Biochemist: The target is an ArnR1-like winged helix-turn-helix domain-containing protein, with this sequence: MKTINHLLYGTHPKTNKIKDRTMRIVKFLKENGGKLDANELEEKIGVSRIERPSMFYKPLAALKEWDLVQSHKKVEFDANGKRRFKTTYELTTEMFFHHIQKTLLEKCKTELEMI

The starting design is an 82-residue minibinder: GAFRFSSEVRREFEELESRSSSVSAEEFFELLKRFYEVLVEAAKSASSPELRKRVMRLLRYMAEAIDIFSFFLSAFDDDDDD

This is the structural model for those sequences.
Amino acid sequence: MKTINHLLYGTHPKTNKIKDRTMRIVKFLKENGGKLDANELEEKIGVSRIERPSMFYKPLAALKEWDLVQSHKKVEFDANGKRRFKTTYELTTEMFFHHIQKTLLEKCKTELEMI
Amino acid sequence: GAFRFSSEVRREFEELESRSSSVSAEEFFELLKRFYEVLVEAAKSASSPELRKRVMRLLRYMAEAIDIFSFFLSAFDDDDDD
């Protein structure tokens, strides 16, 4: 069965892989109260950010670009007083909706006004 | 200007814009798909290559947004156990 997404160019094969990883990240965040730290997320998606950094960070960069996920850094200190950073990822559904509305309406208005 | 949209395209955009602040995410998605279909028809019937290029550029941008938004909605669907 073909969906409306096929009619709207949602069938491009080169985006399926990143869509799948992105969808899994969103589901993991939703299932865990909207927040996971980087270690927890790494474990759930099964991709080492040391060995495969692009597979870990590229879907997150896309989610952050669309404001669906925010990253928060926290400064921690170990027993020797050395600074460490801990990253937490947060699902931000309302920011995502606002991003789509604002960006898309501004683009449409610009194109229509130029005519 | 050298390029023109039909009055139908302007009317549909004005409706989308006027309703956007008062609708749910699901309602906005349906309005967005409706406007996308209006643009597809406008691209098919474009009277000039320049108009078609502008409409196709907008369609590409909208397709990416629709694709991501569609994925978001499916990720948050409740189980339909009823």

Where do they meet?

Structural biologist: The binder's three helices lie against a helical stretch of the target that presents F96, F97, I100, L104, L105, C108 and L112, bordered by charged K107, K109 and E111. The site extends to target M23, V26 and K30. All structures and outcomes here are computed, so each verdict reflects a modelled interface rather than an experiment.

Biochemist: The first round swaps binder L to E at position 58 and F to K at position 71. What happens?

Structural biologist: L58 rests on target C108, and F71 on target M23. The pair is disfavored by the calculation. No reliable pose emerges, but placing charges at two nonpolar contacts is a plausible cause.

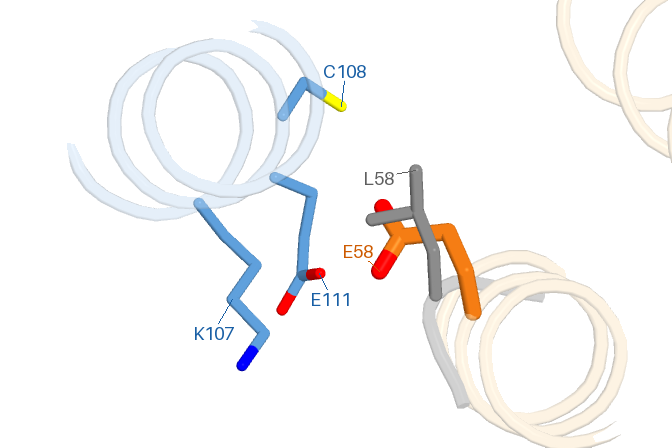
L to E at position 58, overlaid on the earlier pose near target K107, C108 and E111, with the old side chain gray, the new orange and target residues blue. Here and below, any dashes link polar atoms that lie close in one sampled model; the description keeps to bonds found in a majority of the models.

Biochemist: What about S to G at position 20?

Structural biologist: S20, in the first helix, only grazes target Q101 and L105. The prediction is essentially unchanged. Glycine still brushes Q101, and the serine hydroxyl seems to add little.

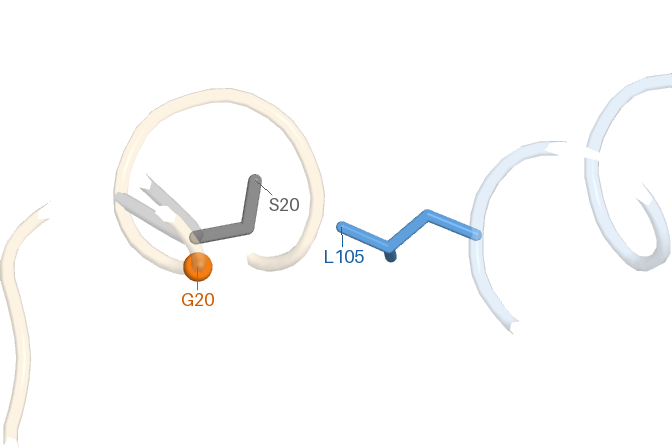
S to G at position 20 near target L105, with the old binder overlaid on the new pose.

Biochemist: And S to Y at position 20, with L to E at position 58?

Structural biologist: S20 skims target Q101 and L105, while L58 covers target C108. This variant underperforms in silico and cannot be placed with confidence. Both rounds with glutamate at 58 lose ground, suggesting that burying a charge there is costly, though neither tests it alone.

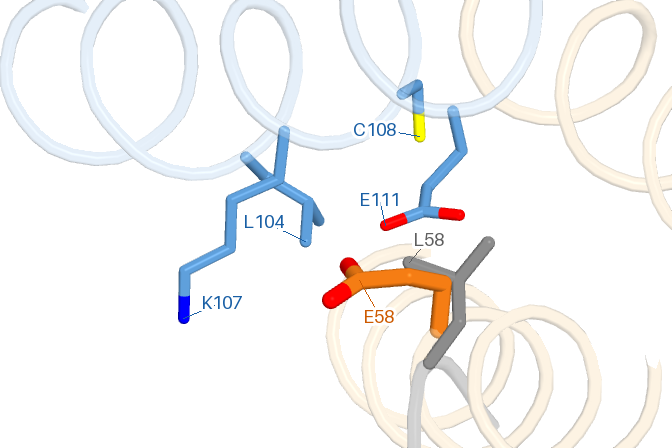
L to E at position 58 near target L104, K107, C108 and E111.

Biochemist: Next come A to D at position 2 and A to M at position 75.

Structural biologist: A2 has no consistent partner, and A75 just reaches target K30. The pair is predicted to stabilize the complex and gives the best design so far. Binder D2 stays uninvolved, while M75 settles against target M23. The longer nonpolar side chain probably helps, although the swaps are not separated.

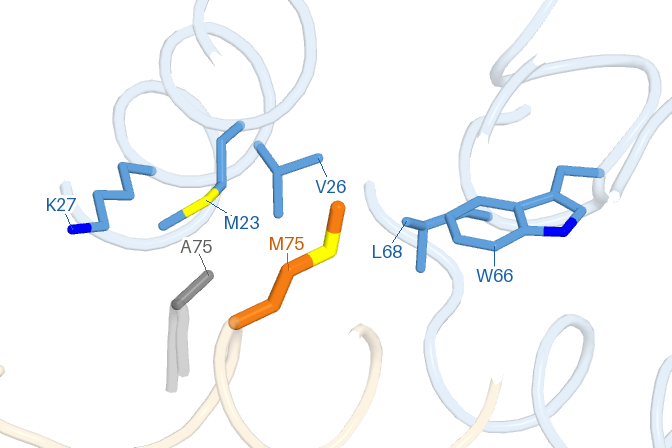
A to M at position 75 near target M23, V26, K27, W66 and L68.

Biochemist: On that design, what about F to L at position 5, F to I at position 28 and D to H at position 80?

Structural biologist: Here F5 and D80 make no lasting contact, while F28 leans on target Q101. The result is a far poorer predicted binder, with no dependable pose. Branched isoleucine may fill the ring's space badly, but the other swaps could also matter.

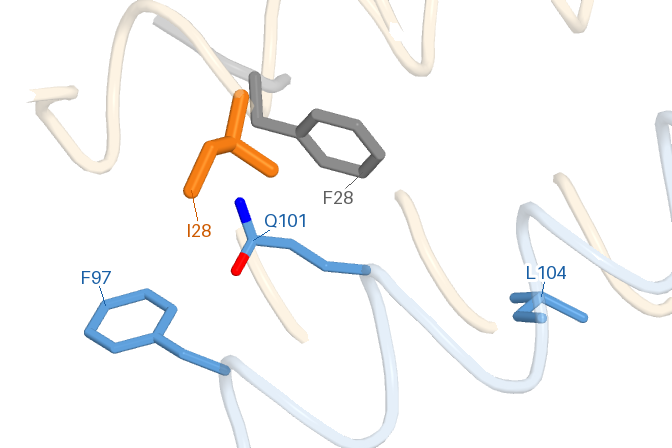
F to I at position 28 near target F97, Q101 and L104.

Biochemist: How does F to A at position 72 fare?

Structural biologist: F72, in the third helix, sits against target F96 and F97. The calculation is indifferent, so the swap is not kept. Alanine touches both rings too, suggesting that the helix lies close enough for a methyl group to serve.

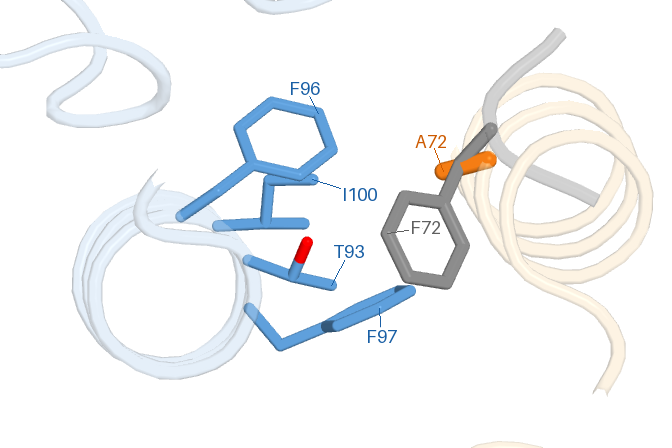
F to A at position 72 near target T93, F96, F97 and I100.

Biochemist: And S to T at position 24?

Structural biologist: S24 lies in a loop without a regular target partner. The variant comes out level in silico and is set aside. Threonine grazes target F97, apparently too lightly to matter.

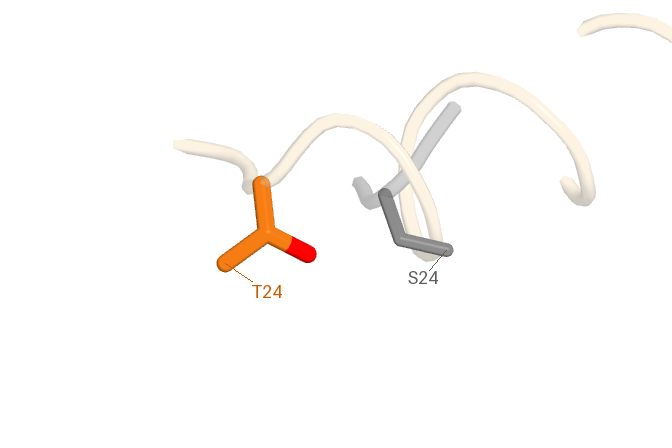
S to T at position 24, with no target residue close enough to draw.

Biochemist: What of E to Q at position 17 with A to G at position 25?

Structural biologist: E17 forms a salt bridge with target K109, and A25 nestles against target F97. The pair is predicted to destabilize the complex, and the pose becomes uncertain. Glutamine lacks the charge, while glycine removes a methyl group and tends to loosen helices, so either could be responsible.

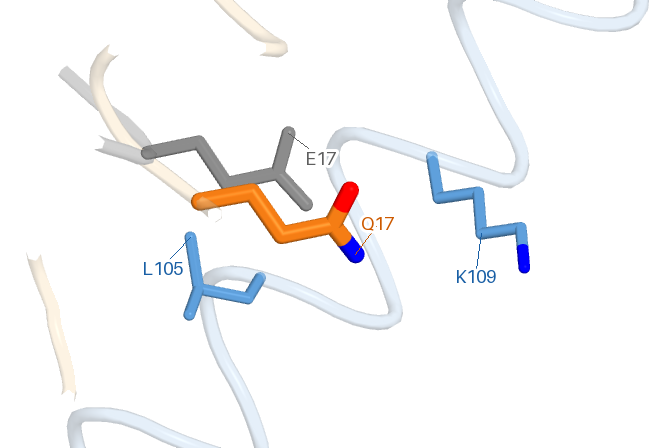
E to Q at position 17 near target L105 and K109.

Biochemist: Then F to M at position 72 and M to W at position 75?

Structural biologist: F72 touches target F96 and F97, and M75 touches target M23. The prediction hardly moves, and neither swap is kept. Both earlier contact patches persist, with M72 adding target I100, and W75 adding target I4 and a backbone hydrogen bond to K30. The contacts alone don't explain why this brings no gain.

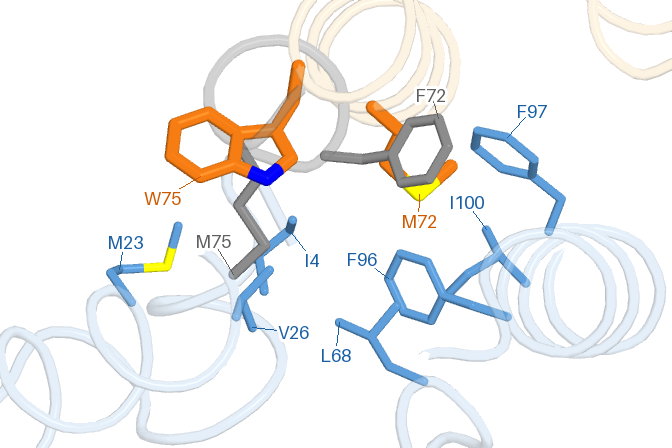
F to M at position 72 and M to W at position 75 near target I4, M23, F96, F97 and I100.

Biochemist: What does E to N at position 64 do?

Structural biologist: E64 has no settled contact with the target. The swap is neutral in the calculation, so glutamate stays. N64 lies against target K2 and hydrogen-bonds to it, while binder S20, D67 and F71 pick up target Q101, K2 and T3, respectively. The new hydrogen bond may merely replace one with water.

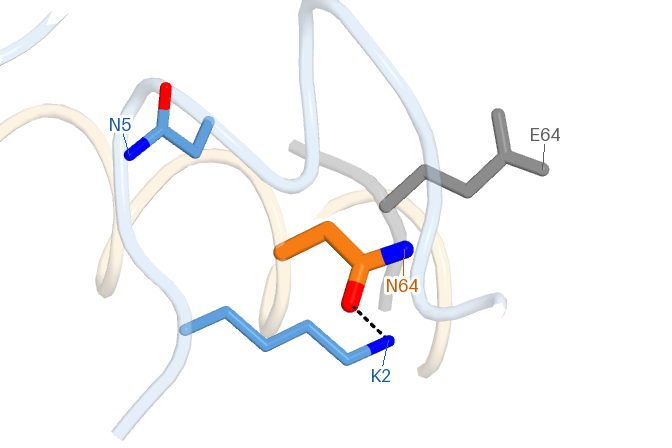
E to N at position 64 near target K2 and N5.

Biochemist: How about F to D at position 13 and F to L at position 69?

Structural biologist: F13 fits among target L105, C108, K109 and L112, and F69 lies on target F97 and I100. This is a poorer predicted binder, without a trustworthy pose. Aspartate in a largely hydrophobic pocket is the likelier culprit, though losing the ring at 69 may contribute.

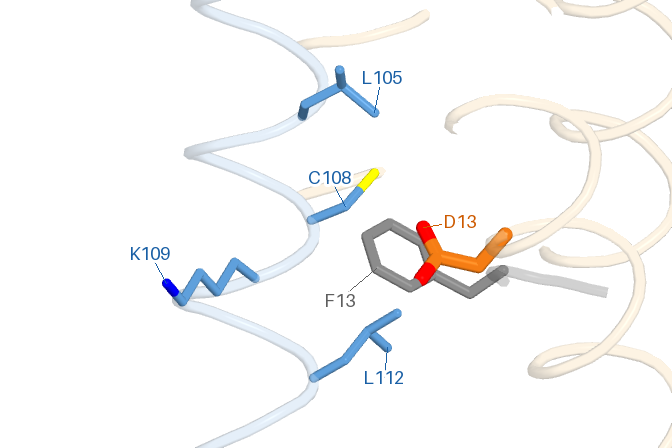
F to D at position 13 near target L105, C108, K109 and L112.

Biochemist: Next are E to N at position 50 and L to M at position 58.

Structural biologist: E50 has no stable partner, while L58 now touches target C108, E111 and L112. The pair is favored by the calculation and joins the best design so far. N50 hydrogen-bonds to the backbone of target M114, and M58 keeps leucine's neighbors. Binder L32 gains contact with target L104, and binder R54 and Y61 engage target E111, although M75 loses target M23. An amide can donate to a backbone carbonyl, and flexible methionine may let the helix settle, but their shares are unknown.

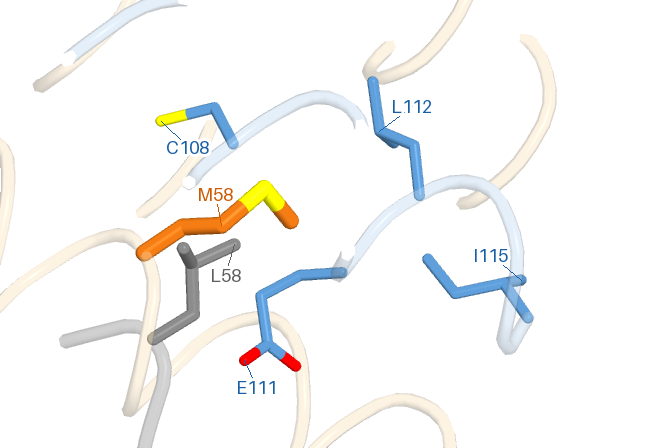
L to M at position 58 near target C108, E111, L112 and I115.

Biochemist: From there, what about R to E at position 10 and L to Q at position 32?

Structural biologist: R10 hydrogen-bonds to the backbone of target L112, and L32 presses on target L104. The variant is strongly disfavored by the calculation, and its placement is unresolved. Glutamate cannot donate that bond, and glutamine puts a polar group at a hydrophobic contact. Both may hurt.

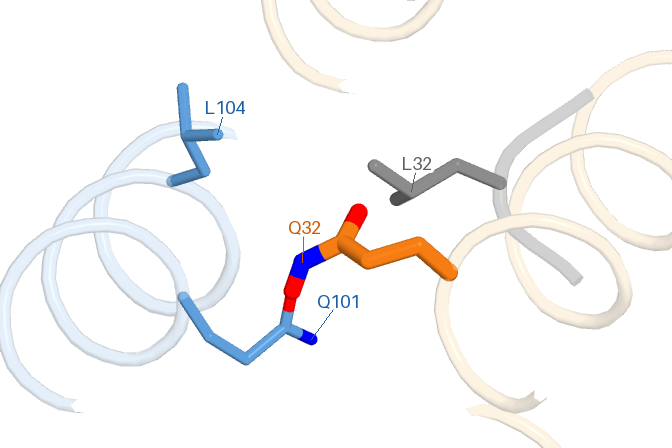
L to Q at position 32 near target Q101 and L104.

Biochemist: And E to Q at position 64 with I to L at position 68?

Structural biologist: Binder E64 remains unengaged, while I68 touches target T3, L7, F96 and I100. The pair performs about the same in silico and is dropped. Q64 finds no partner, and the new leucine meets target I4, L7 and I100. This patch seems to accept either aliphatic shape.

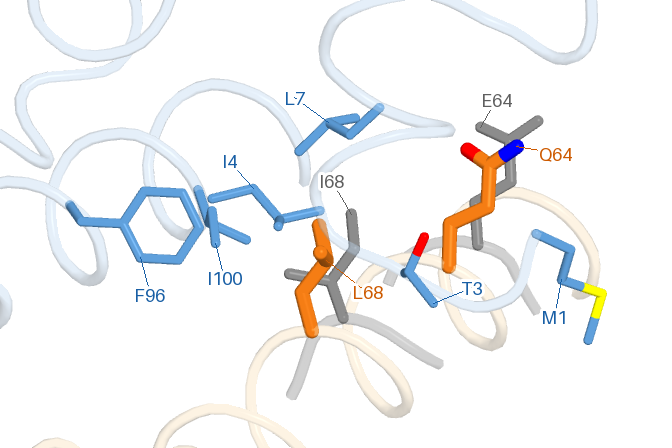
I to L at position 68 and E to Q at position 64 near target T3, I4, L7, F96 and I100.

Biochemist: What follows from E to D at position 64, F to A at position 72 and D to P at position 79?

Structural biologist: E64 is free, F72 now rests on target T93 and F97, and D79, in a loop, forms a salt bridge with target K30. The combination outperforms the best design so far in silico and replaces it. D64 forms a salt bridge with target K2, A72 retains F97, and P79 gives up K30. Binder D67 also bonds to the backbone of target K2, while binder L73 and M75 meet target F97 and M23. Shorter side chains may let the helix seat more closely, but alanine alone was neutral earlier, so no single swap earns the credit.

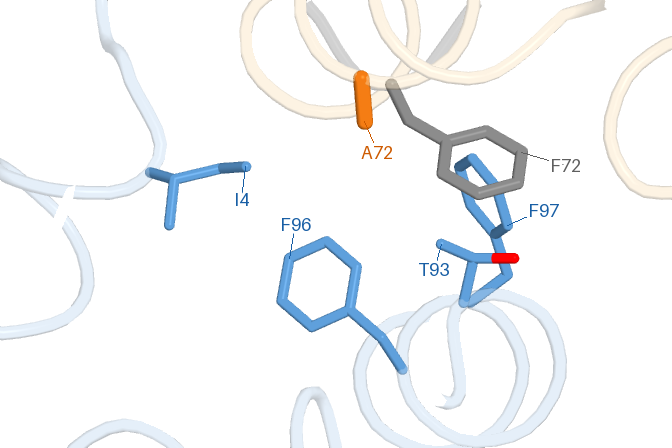
F to A at position 72 near target I4, T93, F96 and F97.

Biochemist: How do R to W at position 10 and F to H at position 76 fare?

Structural biologist: R10 now only brushes target L112 and I115, whereas F76 is surrounded by target I4, V26, K30, L68, L91 and T93. The pair is predicted to destabilize the complex greatly. W10 lies on target K109, L112 and E113, but H76 touches only target T93 and F97. Despite some new packing elsewhere, binder D64 and D67 lose target K2, and R54 loses its packing on target E111. Polar histidine probably suits the hydrophobic pocket poorly, though bulky tryptophan may also shift the binder.

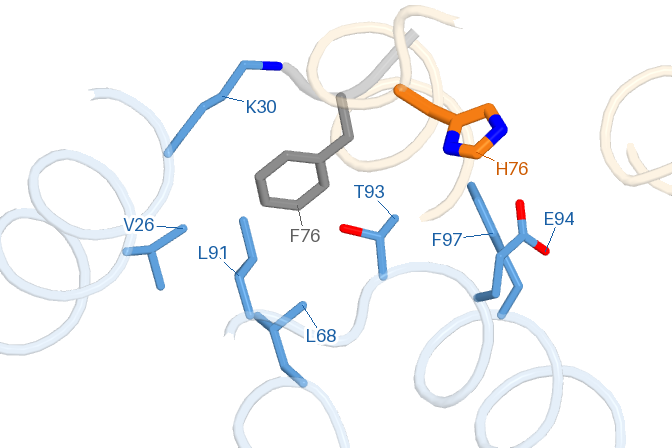
F to H at position 76 near target V26, K30, L68, L91, T93 and F97.

Biochemist: And F to E at position 71?

Structural biologist: F71 lies against target T3, I4 and M23. The variant is a far better predicted binder and is kept. E71 loses M23 but stays on T3 and I4 and hydrogen-bonds to the I4 backbone, while binder I68 gains target K2. Target I4 begins a helix, where exposed backbone NH groups welcome a carboxylate, so glutamate probably caps it. Lysine could not do that, though its earlier round also changed position 58.

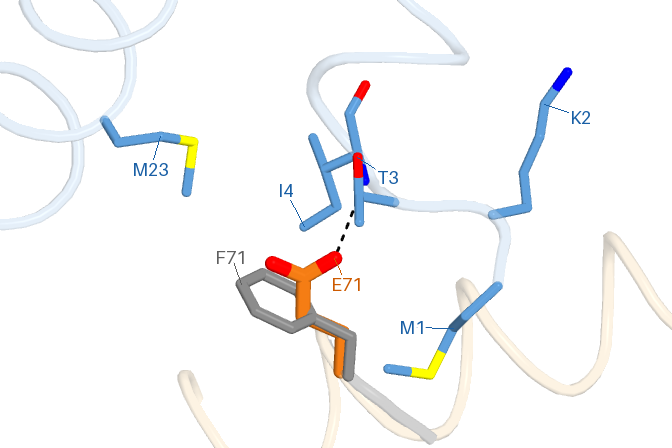
F to E at position 71 near target M1, K2, T3, I4 and M23.

Biochemist: Which design is best overall?

Structural biologist: That one, which far outperforms the start in silico. It carries D2, N50, M58, D64, E71, A72, M75 and P79: GDFRFSSEVRREFEELESRSSSVSAEEFFELLKRFYEVLVEAAKSASSPNLRKRVMRMLRYMADAIDIFSEALSMFDDPDDD

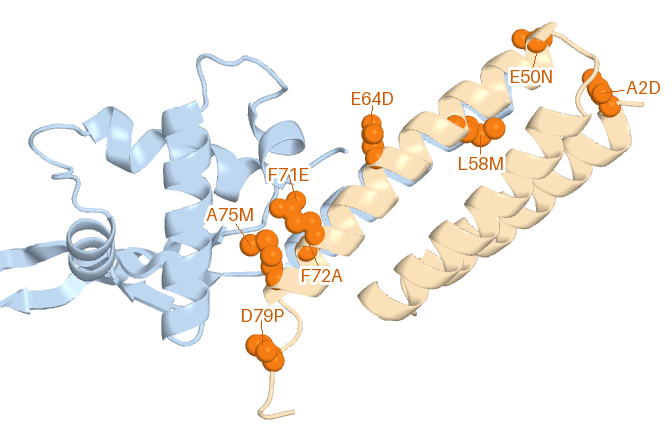
The final complex, with the target pale blue, the binder pale orange and side chains that differ from the start as orange spheres.

Biochemist: So what does this target want from a binder?

Structural biologist: The predictions favor a hydrophobic face along target F97 to L112, supplied by binder F13, A25, F28, L32, M58 and F69. Binder F76 fills the pocket around target V26, L68 and L91, with M75 against target M23. Binder position 68 tolerates either isoleucine or leucine, and 72 needs no more than alanine.

Around that face, they favor well-placed polar groups. The clearest is binder E71 at the backbone of target I4. With less direct support, binder D64 and D67 meet target K2, E17 pairs with target K109, R54 and R57 pair with target E111, and R10 and N50 donate hydrogen bonds to the target's C-terminal backbone.

They disfavor variants with acids at binder positions 13 or 58, polar residues at 32 or 76, isoleucine at 28, or glutamine at 17 alongside glycine at 25, although each warning comes from combined swaps. Extra contacts alone do not reliably improve predicted binding.